Mutating an antibody Fv against a DUF1292 domain-containing protein

The target was a DUF1292 domain-containing protein: MSVSIKEAAMRRDEEGSYVGKTVFELEGHKAGYEINFFSKKGKDWDYSLSFADEPGSEELFLELDARLEEDDELFDLLLDAALDAEQA

The starting Fv, numbered sequentially along each chain, was: VH: QVQLVQSGAEVKKPGSSVKVSCKAFGGSISDGPVSWVRQAPGQGLEWMGRIVPILGITNYAQKFQGRVTLIADKSTNTAYMELSSLRSEDTAVYYCAGKSYRHGGRALDIWGQGTMVTVSS VL: DIQMTQSPSSLSASVGDRVTITCRASQGINLQLAWYQQKPEKAPKSLIYAADDLESGVPSRFSGSGSGTDFTLTISSLQPEDFATYYCQQTYNNLYTFGGGTKVEIK

Structure prediction before any mutation:
Amino acid sequence: MSVSIKEAAMRRDEEGSYVGKTVFELEGHKAGYEINFFSKKGKDWDYSLSFADEPGSEELFLELDARLEEDDELFDLLLDAALDAEQA
Amino acid sequence: QVQLVQSGAEVKKPGSSVKVSCKAFGGSISDGPVSWVRQAPGQGLEWMGRIVPILGITNYAQKFQGRVTLIADKSTNTAYMELSSLRSEDTAVYYCAGKSYRHGGRALDIWGQGTMVTVSS
Amino acid sequence: DIQMTQSPSSLSASVGDRVTITCRASQGINLQLAWYQQKPEKAPKSLIYAADDLESGVPSRFSGSGSGTDFTLTISSLQPEDFATYYCQQTYNNLYTFGGGTKVEIK
């Protein structure tokens, strides 16, 4: 499945925690997505998924959300894009 | 498994430039960052910079800012490192390196075989 | 750039010894530290990421610890194949600085 990254960002808050996002599109999906990341120390990550702009198929959204929990390659690609985007 | 294969050894004169290639097999060069690391004979590892093809950005170590240029070419699945204004101190083995997928892991676990660049007068 | 100070620069040890190598960052880097093993004329091999997570296939005698600025690589019982040079690397920011290396030699 082909992934297109549209936007990525990562910052550190006042406590040093990571707060980031990746905006992306998937081949075969009309809607774009935003995944938001949070981690206190950059080792264990929480995330949430939403539509980037216009809502799309709820069925495809739920399938993608479930896939993110099982597909380490996809999850790491999206997380790494955000981490790699962080301004030095 | 992704493999990185580098171009062959080069001998260069001071003041010239070198361009080392790094071709990916078993994966796309644009799937993640490609770092470049060098090692002078008998010396330690020195990180030079990286290119992030999917984001179109580069980061360079301060020491190499202005002399190093990193390029990724998706059509040939190849990354390049060009180092200009060569000096004898640039004699080293040059590696390209990337990472496999991990939850937030950023270690370089995929390495090319290295390219020896000798700068001599 | 974040400076990584690694010590000792070399050590001599016997098979079975416990070996400890340290790495200190010039600023806090949380847990974002990697360890590498390099044998002569070979590319480095990643051993540990995120301070204490072993790469797949790395023997359990290798362990990492530390956070913030001070980090340790420990080899609990040195084996013949462990004679190599070891490097730490900060992975905290996108300017991935290496330490100077520690050569572990046979006594």

All structures and outcomes described here came from computation, and none from measurement.

The first candidate combined heavy-chain H103R with light-chain L31W. Note: the pair was expected to strengthen the complex with the target. The starting Fv could not be placed reliably on the target, so there were no old contacts to compare. The new heavy-chain Arg103 formed a salt bridge with target Asp72, lay against Phe75, and made hydrogen bonds involving backbone atoms with Leu68 and Asp76. Light-chain Trp31 rested on target Lys41 and Lys43. Arginine plausibly suited the acidic helix, and a broad indole ring the long lysine side chains, but neither mutation could be credited alone. This candidate became the reference, the design on which further mutations were made.

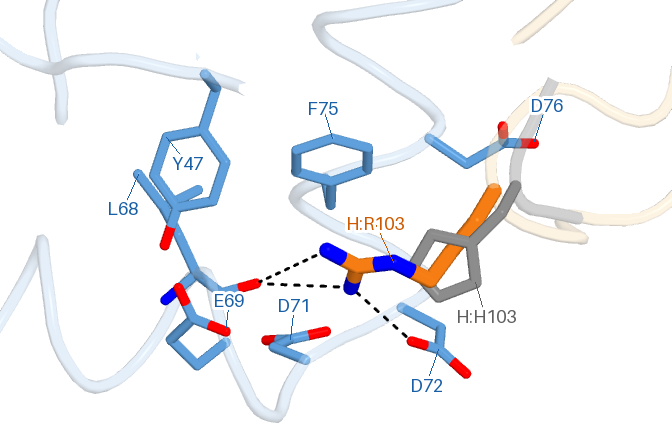
Heavy-chain H103R, with the old side chain in gray, the new one in orange, and target residues including Leu68, Asp72, Phe75 and Asp76 in blue. Dashes in these pictures mark polar contacts in a single prediction; some don't hold up in repeat predictions, and the text doesn't count them.

If heavy-chain K99R was introduced, predicted binding stayed about the same. In CDR-H3, Lys99 had formed salt bridges with target Asp76 and Asp80, whereas arginine paired with Asp80 and Asp84, and heavy-chain Arg103 picked up Asp76. The row of aspartates seemed to accommodate either positive side chain by exchanging partners. The reference kept its lysine.

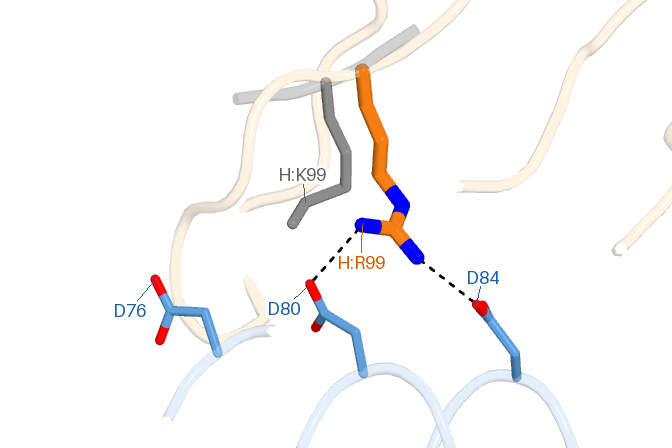
Heavy-chain K99R with target Asp76, Asp80 and Asp84.

When light-chain Q32E was applied, the modelled interaction strengthened. Gln32, in CDR-L1, had hydrogen-bonded to the backbone of target Gly42, and glutamate bonded to Tyr18 instead. Light-chain Asn30 also gained a hydrogen bond to target Tyr18, and the backbone of light-chain Ala50 bonded to target Lys43, although heavy-chain Arg103 lost its packing against target Asp72. A carboxylate is a good acceptor for a tyrosine hydroxyl, which may have helped seat the light chain. The mutation was carried forward.

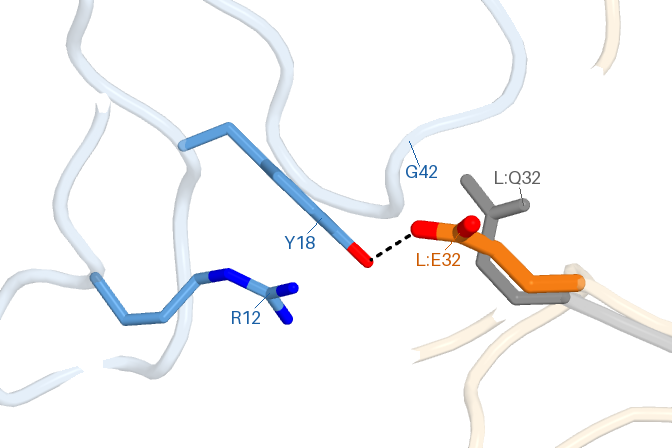
Light-chain Q32E with target Arg12, Tyr18 and Gly42.

The next candidate carried heavy-chain L55F, which was expected to strengthen the complex. Leu55, in CDR-H2, had touched target Asp84 and Ala85. Phenylalanine kept Ala85 and reached Ala81 in the helix, along with the strand residues Ile5, Glu7 and Ala8. The larger ring probably covered this mostly nonpolar patch more fully. Nearby, heavy-chain Arg50 gained a hydrogen bond to the backbone of target Glu86, and heavy-chain Ile57 settled against target Gln87. This became the reference.

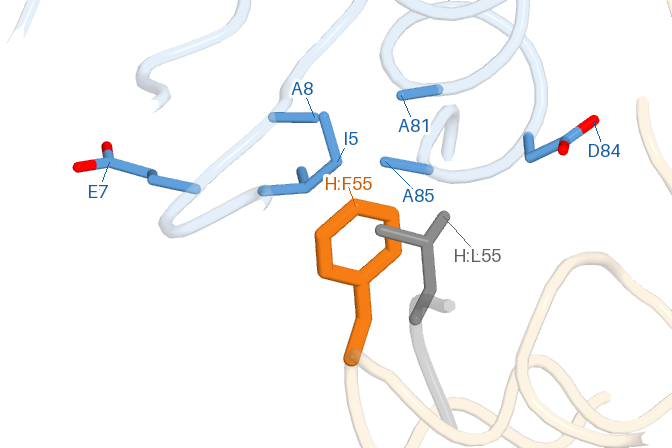
Heavy-chain L55F with target Ile5, Glu7, Ala8, Ala81, Asp84 and Ala85.

If heavy-chain K99R and Y101L were introduced together, computed binding remained much as before. In this reference Lys99 paired with target Asp80 and Asp84, while arginine kept the Asp84 salt bridge and only leaned on Asp80. Heavy-chain Leu101 covered target Asp76, Leu77 and Asp80 just as tyrosine had, suggesting that this contact did not need an aromatic ring. Neither mutation was retained.

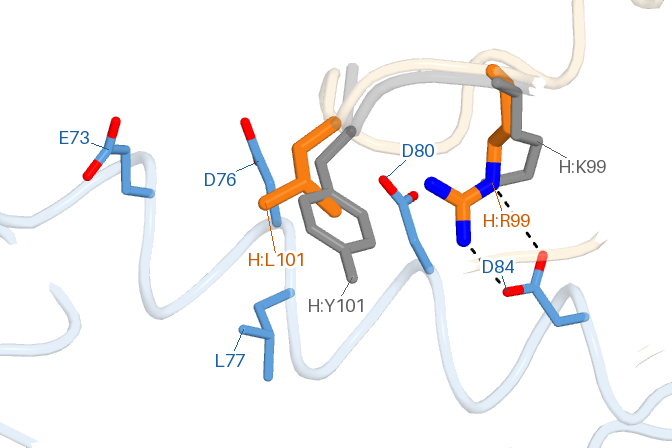
Heavy-chain Y101L and K99R with target Asp76, Leu77, Asp80 and Asp84.

When light-chain N94H was applied, the predicted interaction weakened sharply. Asn94, in CDR-L3, had hydrogen-bonded to the target backbone at Leu83 and Glu86, where the helix gave way to a loop. Histidine still bonded to Glu86 and lay against it, but lost Leu83. A salt bridge that light-chain Glu32 made with target Arg12 in the reference also disappeared. The bulkier ring apparently could not reproduce the geometry of the small amide, and the reference stood.

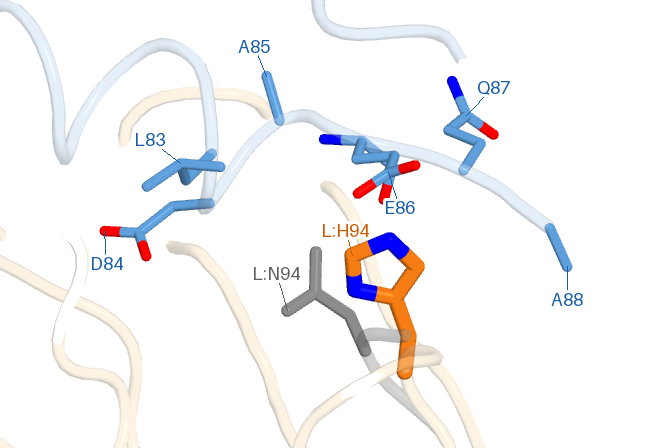
Light-chain N94H with the target stretch from Leu83 to Ala88.

Another candidate placed light-chain N94E at the same site. Note: this was expected to weaken the complex greatly. Glutamate gave up the bonds to target Leu83 and Glu86 and lay farther along, against Gln87 and Ala88, with a hydrogen bond to the Ala88 backbone. Light-chain Glu32 again lost its salt bridge to target Arg12. Unlike asparagine, a charged glutamate side chain cannot donate hydrogen bonds to backbone carbonyls, which may explain the shift. Asn94 stayed.

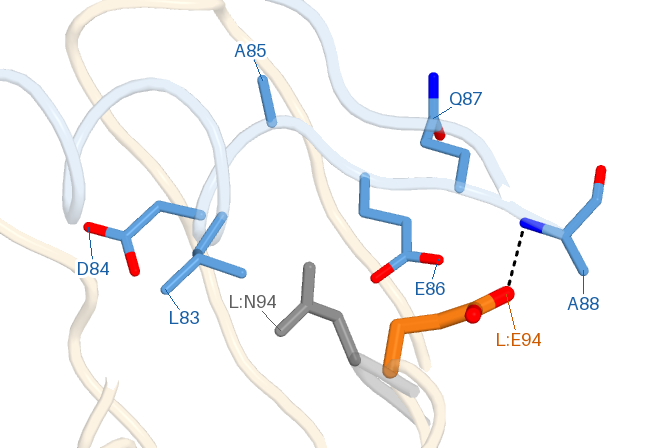
Light-chain N94E with target Leu83, Glu86, Gln87 and Ala88.

If light-chain E32Q was introduced, restoring the original residue, predicted binding became far weaker. Glu32 had held target Arg12 through a salt bridge and Tyr18 through a hydrogen bond. With glutamine, the Fv no longer had a dependable modelled position on the target. Since these side chains are nearly the same size, the comparison pointed to the carboxylate as the useful feature. Glutamate remained in the reference.

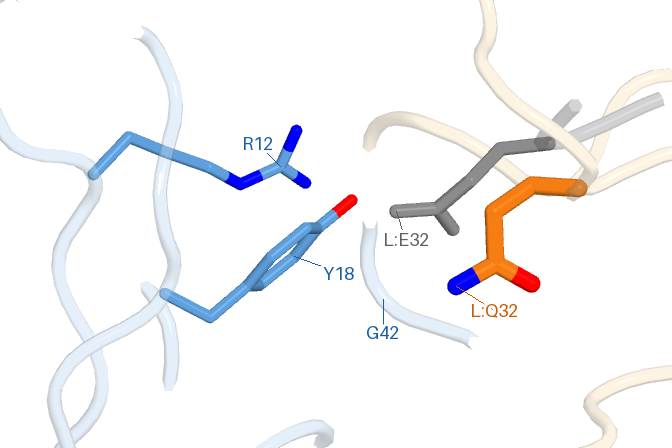
Light-chain E32Q with target Arg12, Tyr18 and Gly42.

When light-chain Y92D was applied, the computed hold on the target strengthened. Tyr92, in CDR-L3, had lain against target Arg12 and hydrogen-bonded to it. Aspartate replaced those contacts with a salt bridge, and light-chain Asn93 gained a hydrogen bond to the same arginine. In exchange, light-chain Glu32 lost its salt bridge to it, and heavy-chain Arg50 lost its bond to the target Glu86 backbone. Position 92 may simply have been a better place from which to offer the arginine a negative charge. This candidate became the reference.

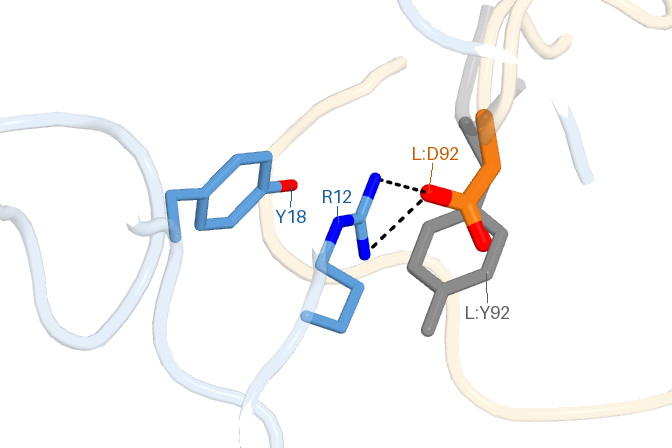
Light-chain Y92D with target Arg12 and Tyr18.

Light-chain N30D and T91V came next, and together they were expected to weaken the complex. Asn30 had hydrogen-bonded to target Tyr18 and rested on Lys41, but aspartate kept only the lysine contact. Heavy-chain Ile57 also came away from target Gln87. Light-chain position 91 had no lasting contact with the target as either threonine or valine. The lost tyrosine bond was a plausible cause, though an indirect effect of the valine could not be excluded. Both mutations were dropped.

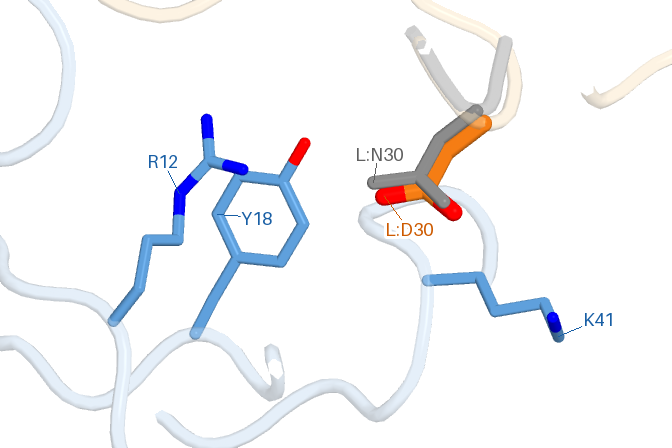
Light-chain N30D with target Arg12, Tyr18 and Lys41.

If heavy-chain G105S was introduced, modelled binding stayed about level. Gly105, in CDR-H3, had only grazed target Asp80, and serine brushed Asp80 and Leu83 just as lightly. The added hydroxyl seemed to find no partner on the target. Light-chain Asn93 lost its hydrogen bond to target Arg12 without evident cost. The reference was unchanged.

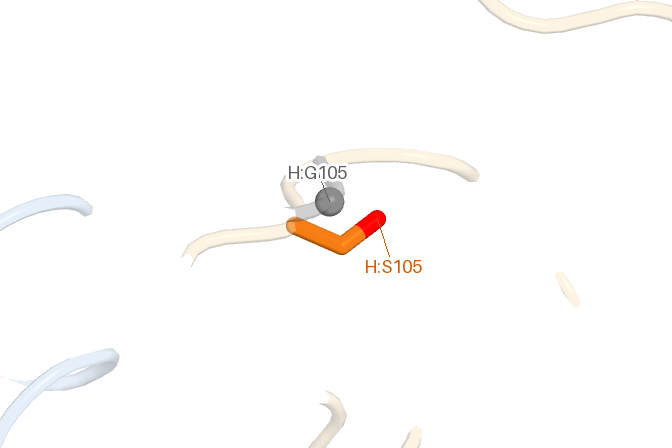
Heavy-chain G105S, with no target residue near enough to be drawn.

When light-chain N94V was applied, the predicted interaction weakened. Valine lay against target Glu86, Gln87 and Ala88, but its nonpolar side chain could not make asparagine's bonds to the Leu83 and Glu86 backbone. Elsewhere, heavy-chain Arg50 and light-chain Asp92 gained hydrogen bonds to the target, while light-chain Asn30 and Asn93 lost theirs. Histidine, glutamate and valine had all forfeited the bond to target Leu83, suggesting that packing could not replace it. Asparagine was kept.

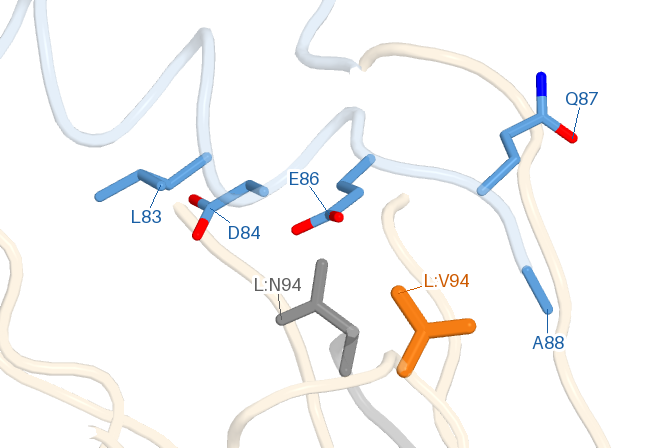
Light-chain N94V with target Leu83, Glu86, Gln87 and Ala88.

The following candidate carried heavy-chain G32D. Note: it was expected to leave the complex essentially unchanged. Gly32, in CDR-H1, had made only glancing contact with target Asp84, and aspartate made no persistent contact at all. The position probably lay too near the rim of the interface to matter much, and the mutation was not adopted.

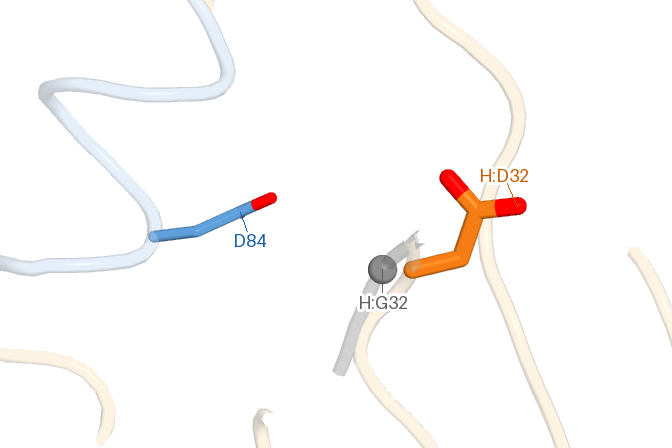
Heavy-chain G32D with target Asp84.

If heavy-chain G32D and Y101G were introduced together, predicted binding again stayed about the same. This time Asp32 sat close to the like charge of target Asp84. Removing the Tyr101 side chain reduced its packing across target Asp76, Leu77 and Asp80 to a faint touch on Asp80. Both changes looked unfavorable, so the contacts did not explain why they were tolerated. Neither entered the reference.

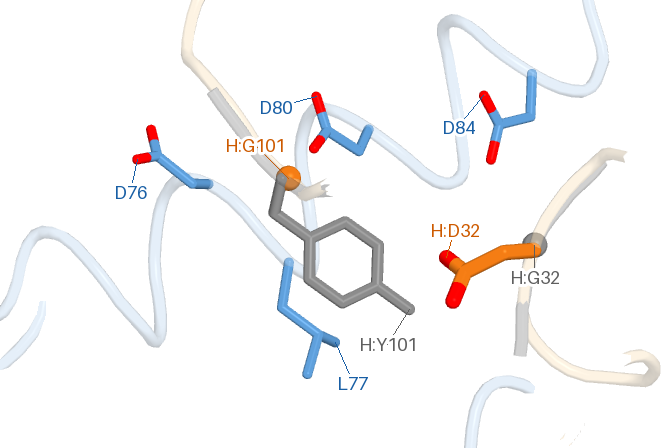
Heavy-chain Y101G and G32D with target Asp76, Leu77, Asp80 and Asp84.

When heavy-chain G104A was applied, the computed interaction persisted at about the same strength. Gly104, in CDR-H3, had skimmed target Leu79 and Asp80, and alanine added a marginal contact with Asp76. Meanwhile, heavy-chain Tyr101 and Arg103 lost their packing against target Asp76 and Phe75, respectively. The methyl group appeared to shift the loop's contacts without net benefit, and glycine stayed.

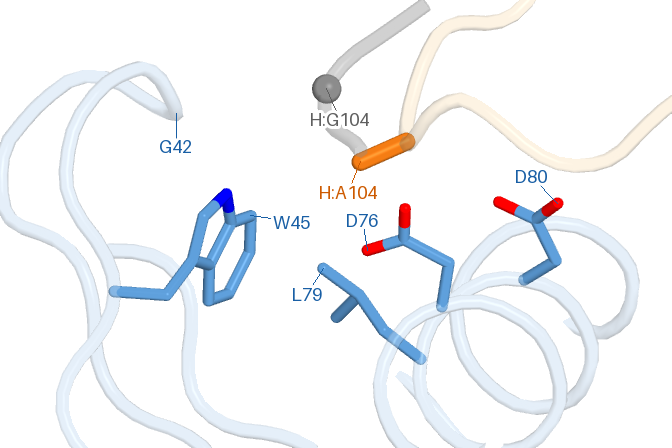
Heavy-chain G104A with target Gly42, Trp45, Asp76, Leu79 and Asp80.

The best design overall was therefore the reference carrying heavy-chain L55F and H103R with light-chain L31W, Q32E and Y92D. It had a confidently modelled interface and was predicted to bind far better than the starting Fv.

Its sequence was: VH: QVQLVQSGAEVKKPGSSVKVSCKAFGGSISDGPVSWVRQAPGQGLEWMGRIVPIFGITNYAQKFQGRVTLIADKSTNTAYMELSSLRSEDTAVYYCAGKSYRRGGRALDIWGQGTMVTVSS VL: DIQMTQSPSSLSASVGDRVTITCRASQGINWELAWYQQKPEKAPKSLIYAADDLESGVPSRFSGSGSGTDFTLTISSLQPEDFATYYCQQTDNNLYTFGGGTKVEIK

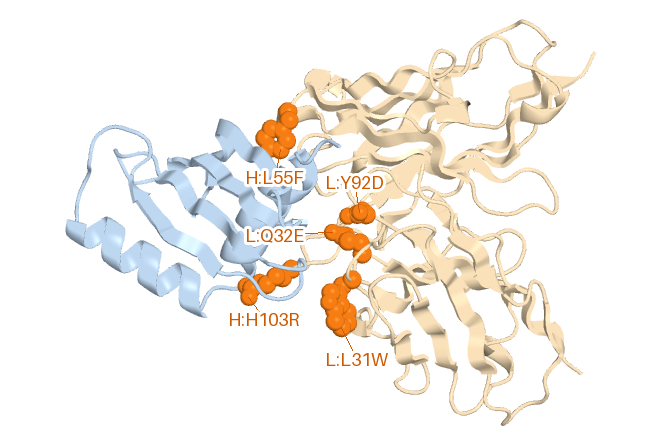
The whole final complex, with the target in pale blue, the binder in pale orange, and side chains that differ from the start as orange spheres.

Taken together, the predictions favored positive heavy-chain side chains along the target's acidic helical surface. Arg103 paired with target Asp72 and Asp76, Lys99 with Asp80 and Asp84, and Arg106 with Glu86 just beyond the helix. Arginine served about as well as lysine at heavy-chain position 99. At heavy-chain position 55, they favored an aromatic ring spanning the target patch around Ile5, Ala8, Ala81 and Ala85.

On the light chain, the predictions favored carboxylates at positions 32 and 92, facing target Tyr18 and Arg12, and asparagine at position 94 to bond with the target backbone at Leu83 and Glu86. Light-chain Trp31, introduced only alongside heavy-chain Arg103, covered target Lys41 and Lys43, while light-chain Asp52 and Asp53 paired with the latter lysine.

The changes predicted to be worth avoiding were neutralizing light-chain Glu32, replacing light-chain Asn94 with histidine, glutamate or valine, and combining light-chain N30D with T91V. The mutations tried at heavy-chain positions 32, 101, 104 and 105 were tolerated but offered no predicted gain.